# Fitting a helical minibinder to a sheet of mixed chemistry

How does a helix grip a β-sheet where greasy and charged side chains lie side by side? Covering a hydrocarbon patch is usually favorable, but covering a polar group costs it its water, so the binder must offer a partner in exchange. That is the problem posed by this target, an Activator of Hsp90 ATPase homologue 1/2-like C-terminal domain-containing protein from unclassified Gemmatimonadota.

Target sequence: MSTRAESDVLVVRRLLPVPRQRVFAAWLDPESLARWMCPGQMTRATAEVDARVGGKFLIVMHHGDLSHEHRGEYLVIEPPSLLSFTWISAATDHQPTVVTVELQERGGGTELTLTHQRLPRARIGAHRSGWTDIVRKLEVELTASK

Starting 65-residue minibinder: MSDEDLFESPKAKKIVRYFRMLLERYRDDPEWRKLIFDAYRIRIRSLPPKEYEEVLRYIDEVERR

Here is the predicted structure of the unmutated complex.
């Protein structure tokens, strides 16, 4: 495969000091998602989740009076190690994209790798920043609730 | 005989079963089919190398249909 200068695939990695089972559960729990699935200065999310392969979700991120809808469908649910879902929003130019979350055991913690494919090239930078911040908030969420 | 029976390991069988289920649901939707192929090419990376190559070949064959 000949690649362009950089891959069209976004990758974000983070080492989390909690077991994979807790990290995995947070990605499918609407109450948990509502606390951490919003980047930056967005104040809160709301989440509706049908946590099964072929199930759908709606996550709404709130910023003041504005809301940003993110919709998708679960393609892979393999606890505790792998979750994949489609991701469609105004920030994907309403194009369907796919996110995969891989969780690998590292001692007593978890290496999280998030891969986002089919993302429009102009949207990669903003999504890298957004996902990086969201995964940081996930760490805070999981370590605050020890 | 379903396509999952072409594979011996329980993990490979489960992967192929869900893959086919999603593709059948979206058989008339080329955009969603592309996303399913993308997701499952990542999914199979956790398989041992021989199984990975076998399931990848199967996925590639299905995509060409």
């Amino acid at each position: 495969m000949s690649t362009r200068a950089e891959s069209d695939v976004l990758v974000v990695r983070r080492l989390l000091p909690v077991p994979r089972q807790r990290v995995f559960a947070a990605w499918l729990d609407p109450e948990s998602l509502a606390r951490w699935m919003c980047p930056g200065q967005m104040t809160r999310a709301t989440a509706e989740v049908d946590a099964r392969v072929g199930g759908k979700f709606l996550i709404v991120m709130h910023h003041g009076d504005l809301s940003h809808e993110h919709r998708g469908e679960y393609l892979v649910i393999e606890p505790p190690s792998l979750l994949s879902f489609t991701w469609i929003s105004a920030a994907t130019d309403h194009q369907p994209t796919v996110v995969t979350v891989e969780l690998q055991e590292r001692g007593g913690g978890t290496e999280l790798t998030l891969t986002h494919q089919r993302l429009p090239r102009a949207r990669i930078g903003a999504h890298r920043s957004g996902w990086t911040d969201i995964v940081r908030k996930l760490e805070v969420e999981l370590t605050a609730s020890k | 005989m379903s396509d999952e029976d072409l594979f011996e390991s329980p993990k490979a069988k489960k992967i192929v079963r869900y893959f086919r289920m999603l593709l059948e649901r979206y058989r008339d939707d080329p955009e969603w089919r592309k996303l399913i192929f993308d997701a499952y090419r990542i999914r199979i990376r956790s398989l041992p190398p021989k199984e990975y190559e076998e399931v990848l070949r199967y996925i590639d064959e299905v995509e060409r249909r």

Nothing here is measured in a lab: every structure and outcome is a computer prediction.

The binder's first helix lies against the target's Val53, Leu75 and Glu73. Its second reaches from target Pro96 and Arg118 across Leu75 to Val76 and Glu78. Each round makes substitutions in the baseline, the best design so far.

## Asp38Leu

After Asp38Leu, does the binder bind the target more or less avidly? Far more avidly, the prediction says.

Binder Asp38, in the second helix, forms a salt bridge with target Arg118. Leucine packs against that arginine instead, and binder Tyr40 gains packing on target Leu75. Arginine has a hydrocarbon stem beneath its charge, and covering it may be worth more than an exposed ion pair. Leu38 enters the baseline.

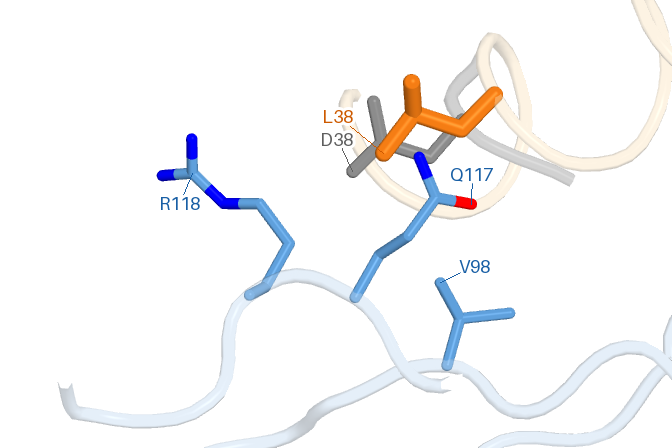
Asp38Leu beside target Val98, Gln117 and Arg118, with the old side chain gray, the new one orange and target residues blue. Here and below, any dashes link polar atoms that lie close in one sampled model; a bond that most other predictions lack is treated as absent in the text.

## Leu22Ile

What does Leu22Ile do to the strength of the complex? It is predicted to weaken it greatly.

From the first helix, binder Leu22 rests on target Val53 and Leu75. With isoleucine, the binder cannot be placed reliably. The two are equally large and similarly greasy, so shape probably matters: isoleucine branches right beside the backbone. Leucine stays.

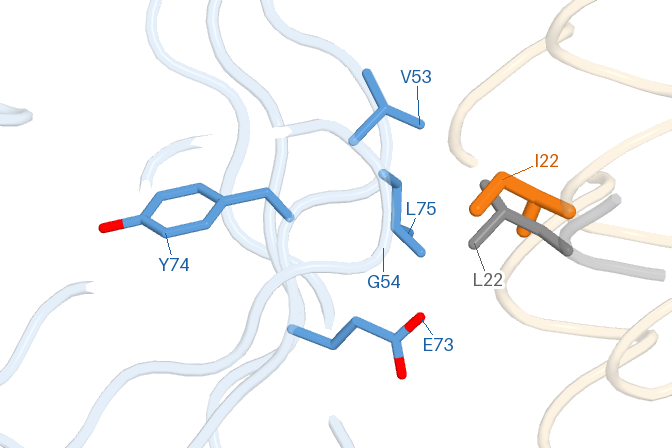
Leu22Ile near target Val53 and Leu75.

## Lys14Arg, Arg25Tyr and Tyr26Arg

Do Lys14Arg, Arg25Tyr and Tyr26Arg compromise binding? Yes, severely, according to the model.

In the baseline's first helix, Lys14 pairs with target Glu78. Binder Arg25 forms a salt bridge with target Glu73 and a hydrogen bond to the Gly54 backbone, while binder Tyr26 also hydrogen-bonds to Glu73. The variant has no trustworthy pose and is dropped. Disturbing two partners of Glu73 is a plausible cause, but no one substitution can be blamed.

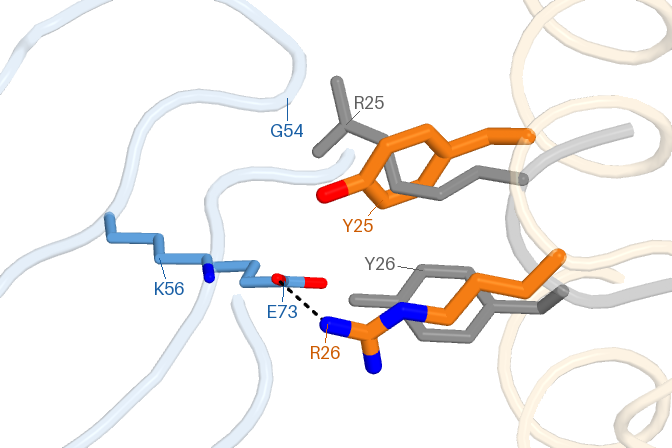
Arg25Tyr and Tyr26Arg near target Gly54, Lys56 and Glu73.

## Leu35Tyr

Does Leu35Tyr make the binder more or less avid? Much less avid, by prediction.

Binder Leu35, in the second helix, nestles against target Pro96, Thr97, Val98 and Arg118. Tyrosine leaves the docking uncertain, perhaps because its ring needs more room than these neighbors allow. The baseline stands.

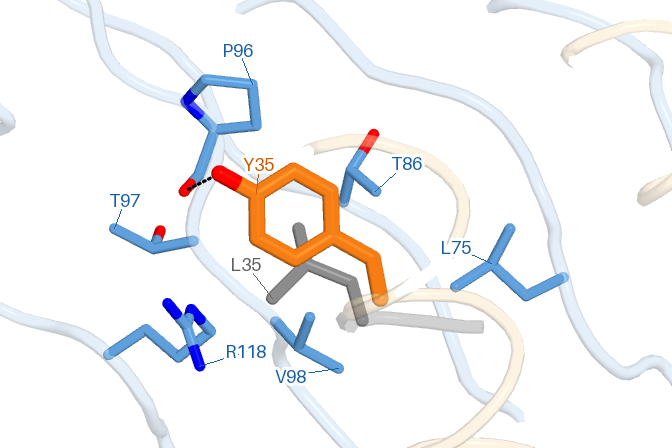
Leu35Tyr among target Pro96, Thr97, Val98 and Arg118.

## Lys13Arg and Tyr18Glu

What do Lys13Arg and Tyr18Glu do to the complex? Nothing notable to its computed strength.

Neither residue at binder position 13 holds a lasting target contact. Glu18 leans on target Val53 as the tyrosine does, suggesting that this first-helix contact needs no ring. Binder Tyr40 loses its packing on target Leu75. The pair is not adopted.

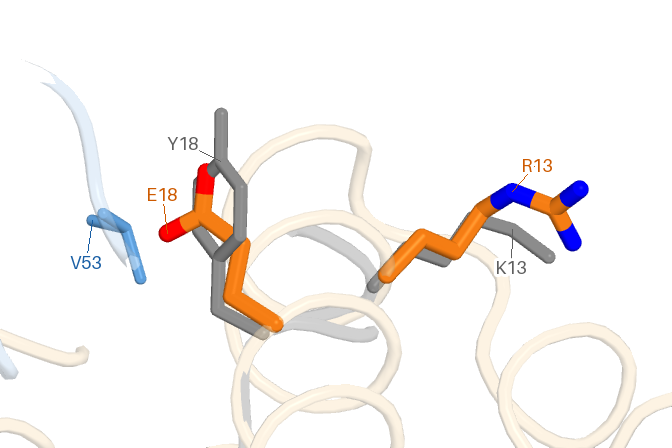
Lys13Arg and Tyr18Glu, shown with target Val53.

## Leu35Thr

Is binding compromised by Leu35Thr? Yes, predicted binding suffers badly.

No dependable pose replaces leucine's fit against target Pro96 through Val98. Threonine is smaller, so bulk cannot be the reason. It may sacrifice packing without a useful replacement, and its branch next to the backbone is awkward in a helix. It is discarded.

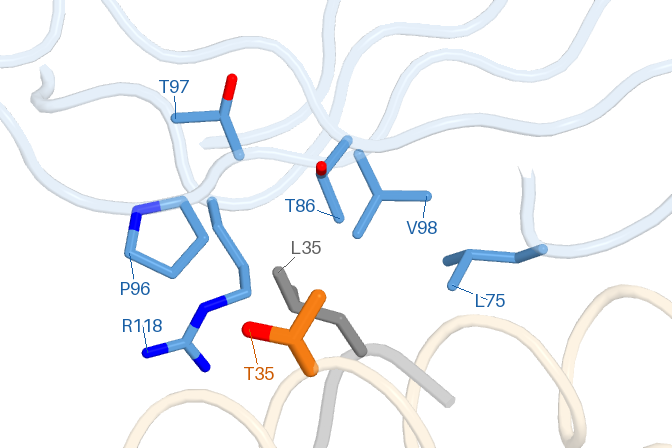
Leu35Thr near target Pro96, Val98 and Arg118.

## Met21Val

With Met21Val, is the target held more or less avidly? Far less avidly, the model suggests.

Binder Met21 reaches from the first helix to target Val53, and the shorter valine appears to fall short. Binder Arg25 and Tyr40 also lose packing on target Gly54 and Leu75, respectively, so the loosening spreads to both helices. Methionine remains.

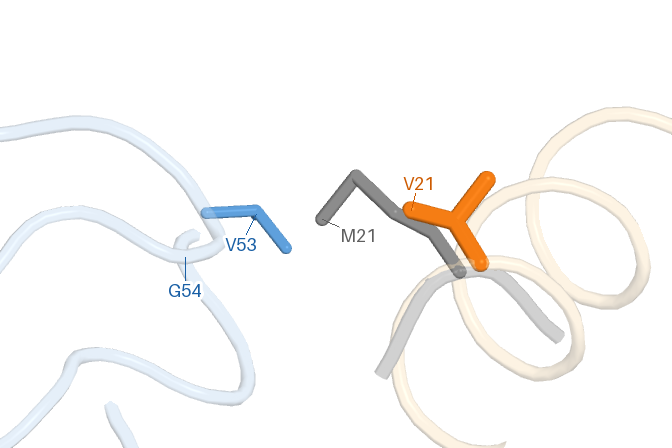
Met21Val beside target Val53 and Gly54.

## Ile36Phe, Leu38Met and Tyr40Leu

How do Ile36Phe, Leu38Met and Tyr40Leu affect the strength of the complex? They sharply weaken it in the prediction.

In the baseline's second helix, Ile36 only grazes target Leu75, and Leu38 covers target Arg118. Binder Tyr40 packs on target Leu75 and Val76 and hydrogen-bonds to the Leu75 backbone. Leucine has no hydroxyl to offer there, but with three substitutions and no credible pose, the cause stays open. None is kept.

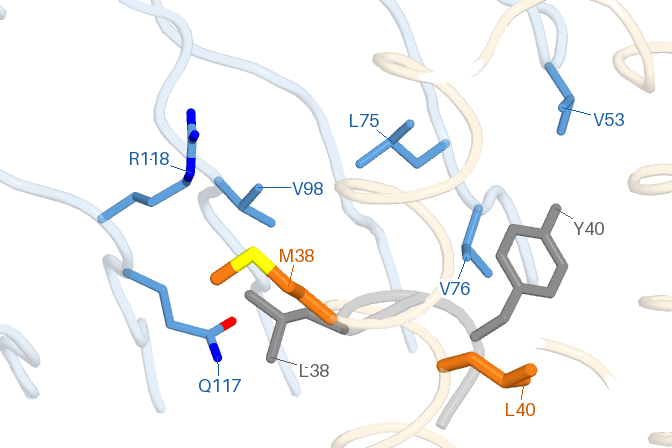
Leu38Met and Tyr40Leu with target Leu75, Val76 and Arg118.

## Tyr18Arg and Glu31Ile

Do Tyr18Arg and Glu31Ile compromise binding? Yes, a large loss is predicted.

Binder Arg18 still touches target Val53. In the second helix, Ile31 exchanges glutamate's salt bridge to target Arg118 for packing on Pro96, while binder Lys34 settles against Arg118. Losing a polar partner for that arginine may be costly, though Arg18 could also be responsible. The baseline is unchanged.

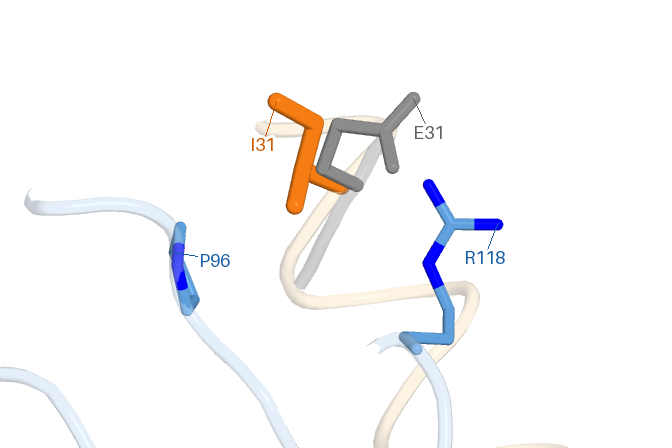
Glu31Ile near target Pro96 and Arg118.

## Ile36Gly

After Ile36Gly, is binding more or less avid? Apparently neither; predicted binding looks unchanged.

Binder position 36 skims target Leu75 either way, yet other contacts shift. Binder residues 18, 21 and 22 all leave target Val53, while Tyr26, Leu38 and Ile42 gain packing on target Leu75, Val98 and Glu102, respectively. The gains may offset the losses. Isoleucine is retained.

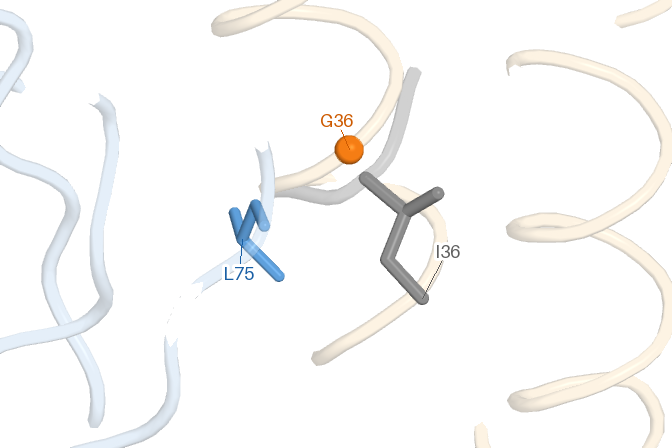
Ile36Gly next to target Leu75.

## Glu4Asp and Trp32Tyr

What do Glu4Asp and Trp32Tyr do to the strength of the complex? They strengthen it, as modelled.

Binder position 4, in a loop, has no stable target contact before or after. In the second helix, Trp32 packs on target Glu73, Thr86 and Pro96. Tyrosine keeps the last two packing contacts and hydrogen-bonds to Glu73 and Thr86, although binder Arg25 and Leu38 lose packing on target Gly54 and Arg118. A ring tipped with a hydroxyl suits this partly polar patch, making Tyr32 the likelier contributor, though it is not tested alone. Both join the baseline.

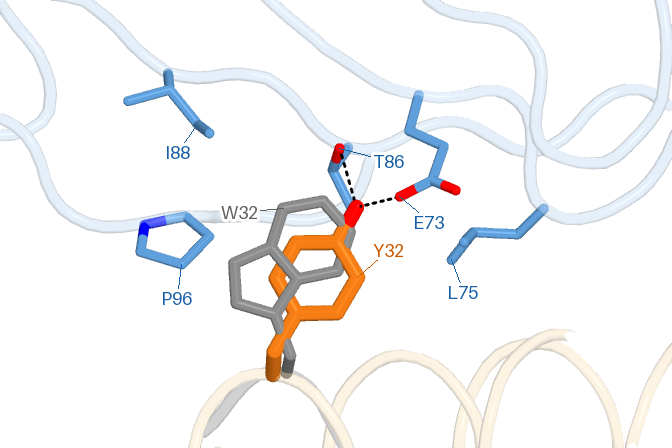
Trp32Tyr with target Glu73, Thr86 and Pro96.

## Tyr18Phe, Glu31Met and Leu38Val

Do Tyr18Phe, Glu31Met and Leu38Val compromise binding? No, predicted binding is intact, at about the same level.

Binder Phe18 keeps the contact with target Val53, while Met31 gives up the salt bridge to target Arg118. Binder Val38 touches target Val98 where leucine touches Gln117, and binder Leu35 gains target Thr86. The salt bridge therefore looks dispensable in this combination. The trio is not carried forward.

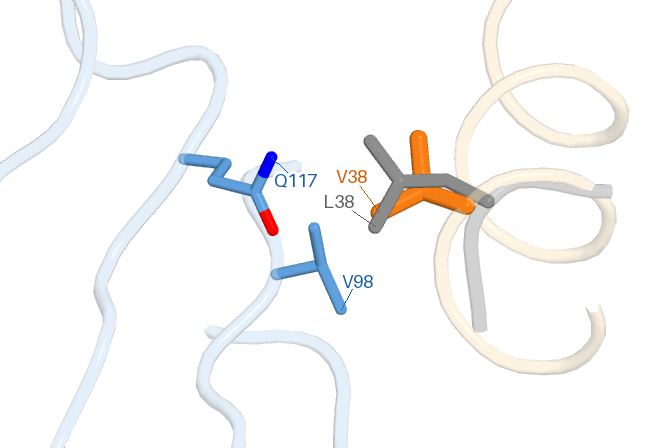
Leu38Val near target Val98 and Gln117.

## Lys13Arg, Tyr18Glu and Leu35Ser

After Lys13Arg, Tyr18Glu and Leu35Ser, does the binder bind more or less avidly? More avidly, the model indicates.

Binder Arg13 has no lasting target contact, and Glu18 keeps target Val53. Ser35 trades leucine's packing for hydrogen bonds to target Arg118 and the Pro96 backbone. Binder Glu31 adds a backbone hydrogen bond to Arg118, and binder Lys34 and Arg25 gain packing on Arg118 and target Gly54, respectively.

The first two substitutions were neutral on an earlier baseline, which points to serine without proving it. Its unbranched side chain may place a hydroxyl where threonine cannot, though that variant also lacked Tyr32. All three enter the baseline.

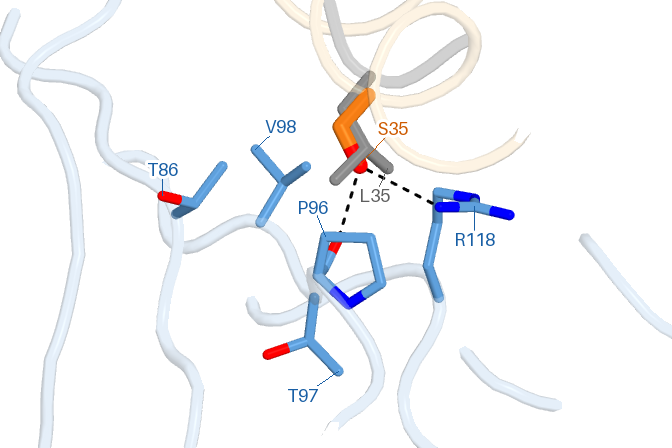
Leu35Ser beside target Pro96 and Arg118.

## Leu22Met, Arg25Glu and Glu31Asp

What do Leu22Met, Arg25Glu and Glu31Asp do to the complex? They lower its predicted strength.

Binder Met22 keeps target Val53 but leaves Leu75 for Gly54 and Glu73. Binder Glu25 gains a salt bridge to target Lys56, but loses arginine's hydrogen bond to Gly54 and now sets like charge against Glu73. Binder Asp31 preserves the bonds to target Arg118 and adds packing on Pro96. Suspicion thus falls on the first helix, and the set is rejected.

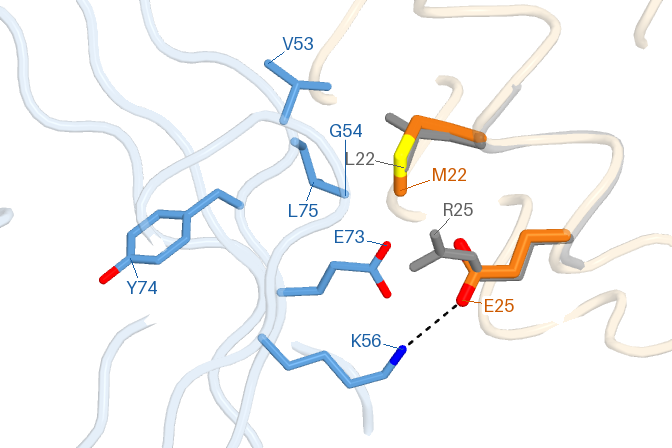
Leu22Met and Arg25Glu near target Val53, Lys56, Glu73 and Leu75.

## Pro10Glu

Does Pro10Glu compromise binding? No, computed binding holds about level.

Neither proline nor glutamate at this first-helix position engages the target steadily, which probably explains the indifference. The baseline keeps proline.

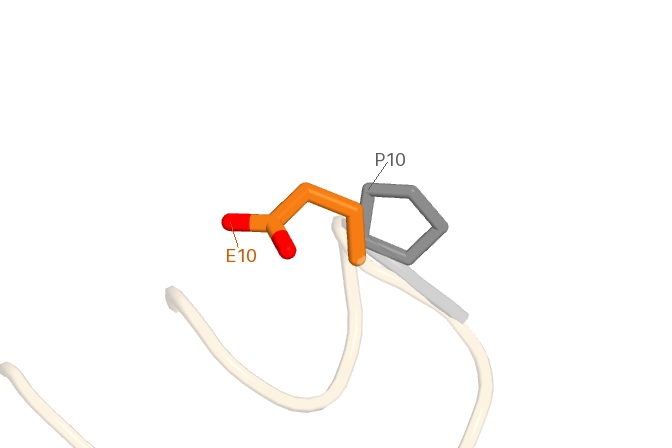
Pro10Glu, with no target residue near enough to draw.

## Leu22Asp

Is the binder more or less avid after Leu22Asp? It is expected to be far less avid.

No convincing pose emerges. Aspartate would put a charge where leucine covers target Val53 and Leu75, close to the negative Glu73, which is likely a poor exchange. Leu22 stays.

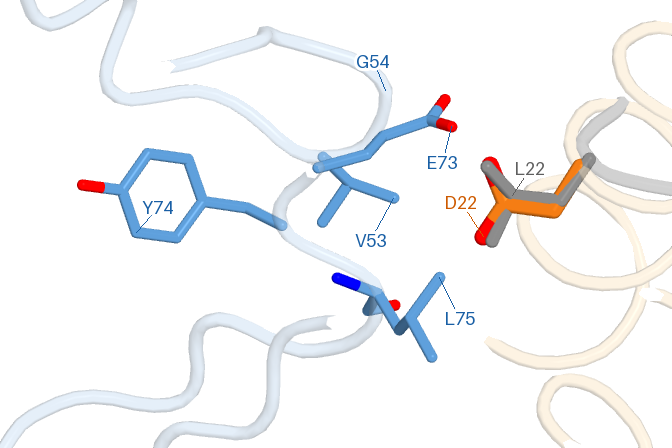
Leu22Asp, laid onto the baseline's pose, near target Val53, Glu73 and Leu75.

## Met21Trp and Ile36Gln

What do Met21Trp and Ile36Gln do to the strength of the complex? They weaken it drastically in the model.

Binder Met21 lies on target Val53 and Ile36 brushes target Leu75, but the variant's position is unresolved. Tryptophan may be too bulky, or glutamine may disturb greasy surroundings; this round cannot separate the two. Both are set aside.

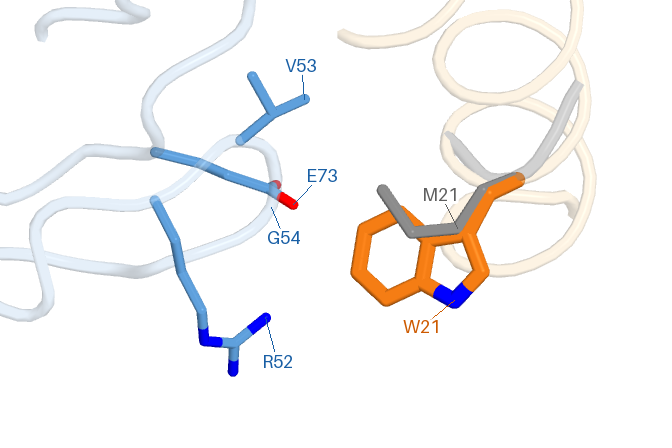
Met21Trp, laid onto the baseline's pose, near target Arg52, Val53 and Gly54.

## Ser35Trp and Tyr40Ile

Do Ser35Trp and Tyr40Ile compromise binding? Yes, predicted binding falls steeply.

Binder Trp35 packs on target Val98 and Arg118 but forfeits both of serine's hydrogen bonds. Binder Glu31 loses its backbone bond to Arg118, and Lys34 its packing there. Binder Ile40 loses tyrosine's hold on target Leu75 and Val76. New packing between binder Ile42 and target Leu82 apparently cannot repay damage at two places, and the baseline stands.

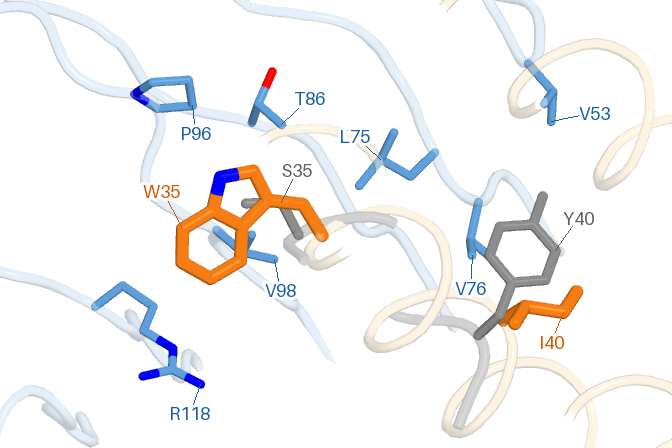
Ser35Trp and Tyr40Ile with target Leu75, Val76, Pro96 and Arg118.

## Glu31Gln

After Glu31Gln, is binding more or less avid? Neither, it seems; the prediction hardly moves.

Binder Gln31 replaces the salt bridge to target Arg118 with a hydrogen bond, keeps the backbone bond and adds packing on target Pro96. The negative charge appears optional. Glutamate remains in the baseline.

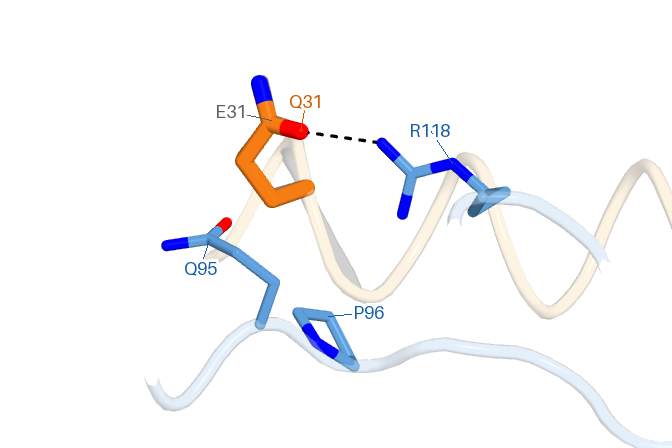
Glu31Gln beside target Gln95, Pro96 and Arg118.

## What this target wants from a binder

The best design carries Glu4Asp, Lys13Arg, Tyr18Glu, Trp32Tyr, Leu35Ser and Asp38Leu. It is predicted to bind far better than the start, with a confidently modelled interface.

Final sequence: MSDDDLFESPKARKIVREFRMLLERYRDDPEYRKSIFLAYRIRIRSLPPKEYEEVLRYIDEVERR

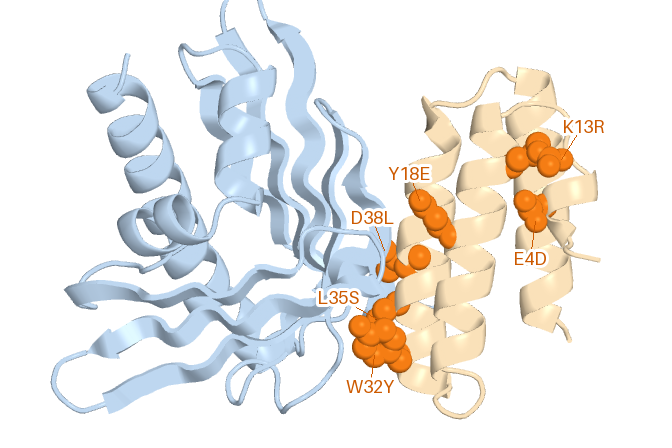
The final complex, with the target pale blue, the binder pale orange and side chains that differ from the start as orange spheres.

On the binder's first helix, the predictions favor Met21 and Leu22 over the target's Val53 and Leu75 patch. Around target Glu73 they favor hydrogen-bond donors, supplied by binder Arg25, Tyr26 and Tyr32, the last also reaching target Thr86.

On the second helix, they favor a small, unbranched Ser35 bonding to target Pro96 and Arg118, and a hydrophobic residue at 38. Binder Tyr40 on target Leu75 and Val76 looks worth preserving, though it is never changed alone. Binder Ala39 on Leu75 and Arg43 paired with target Glu78 also contribute contacts but are untested. Binder positions 10, 13 and 18 tolerate some variation, and 31 needs no charge.

The predictions disfavor isoleucine or aspartate at binder position 22, valine at 21, threonine or large rings at 35 and, less certainly, a negative charge at 25. Above all, they reward a side chain whose shape fits its neighbors, even at the price of a salt bridge.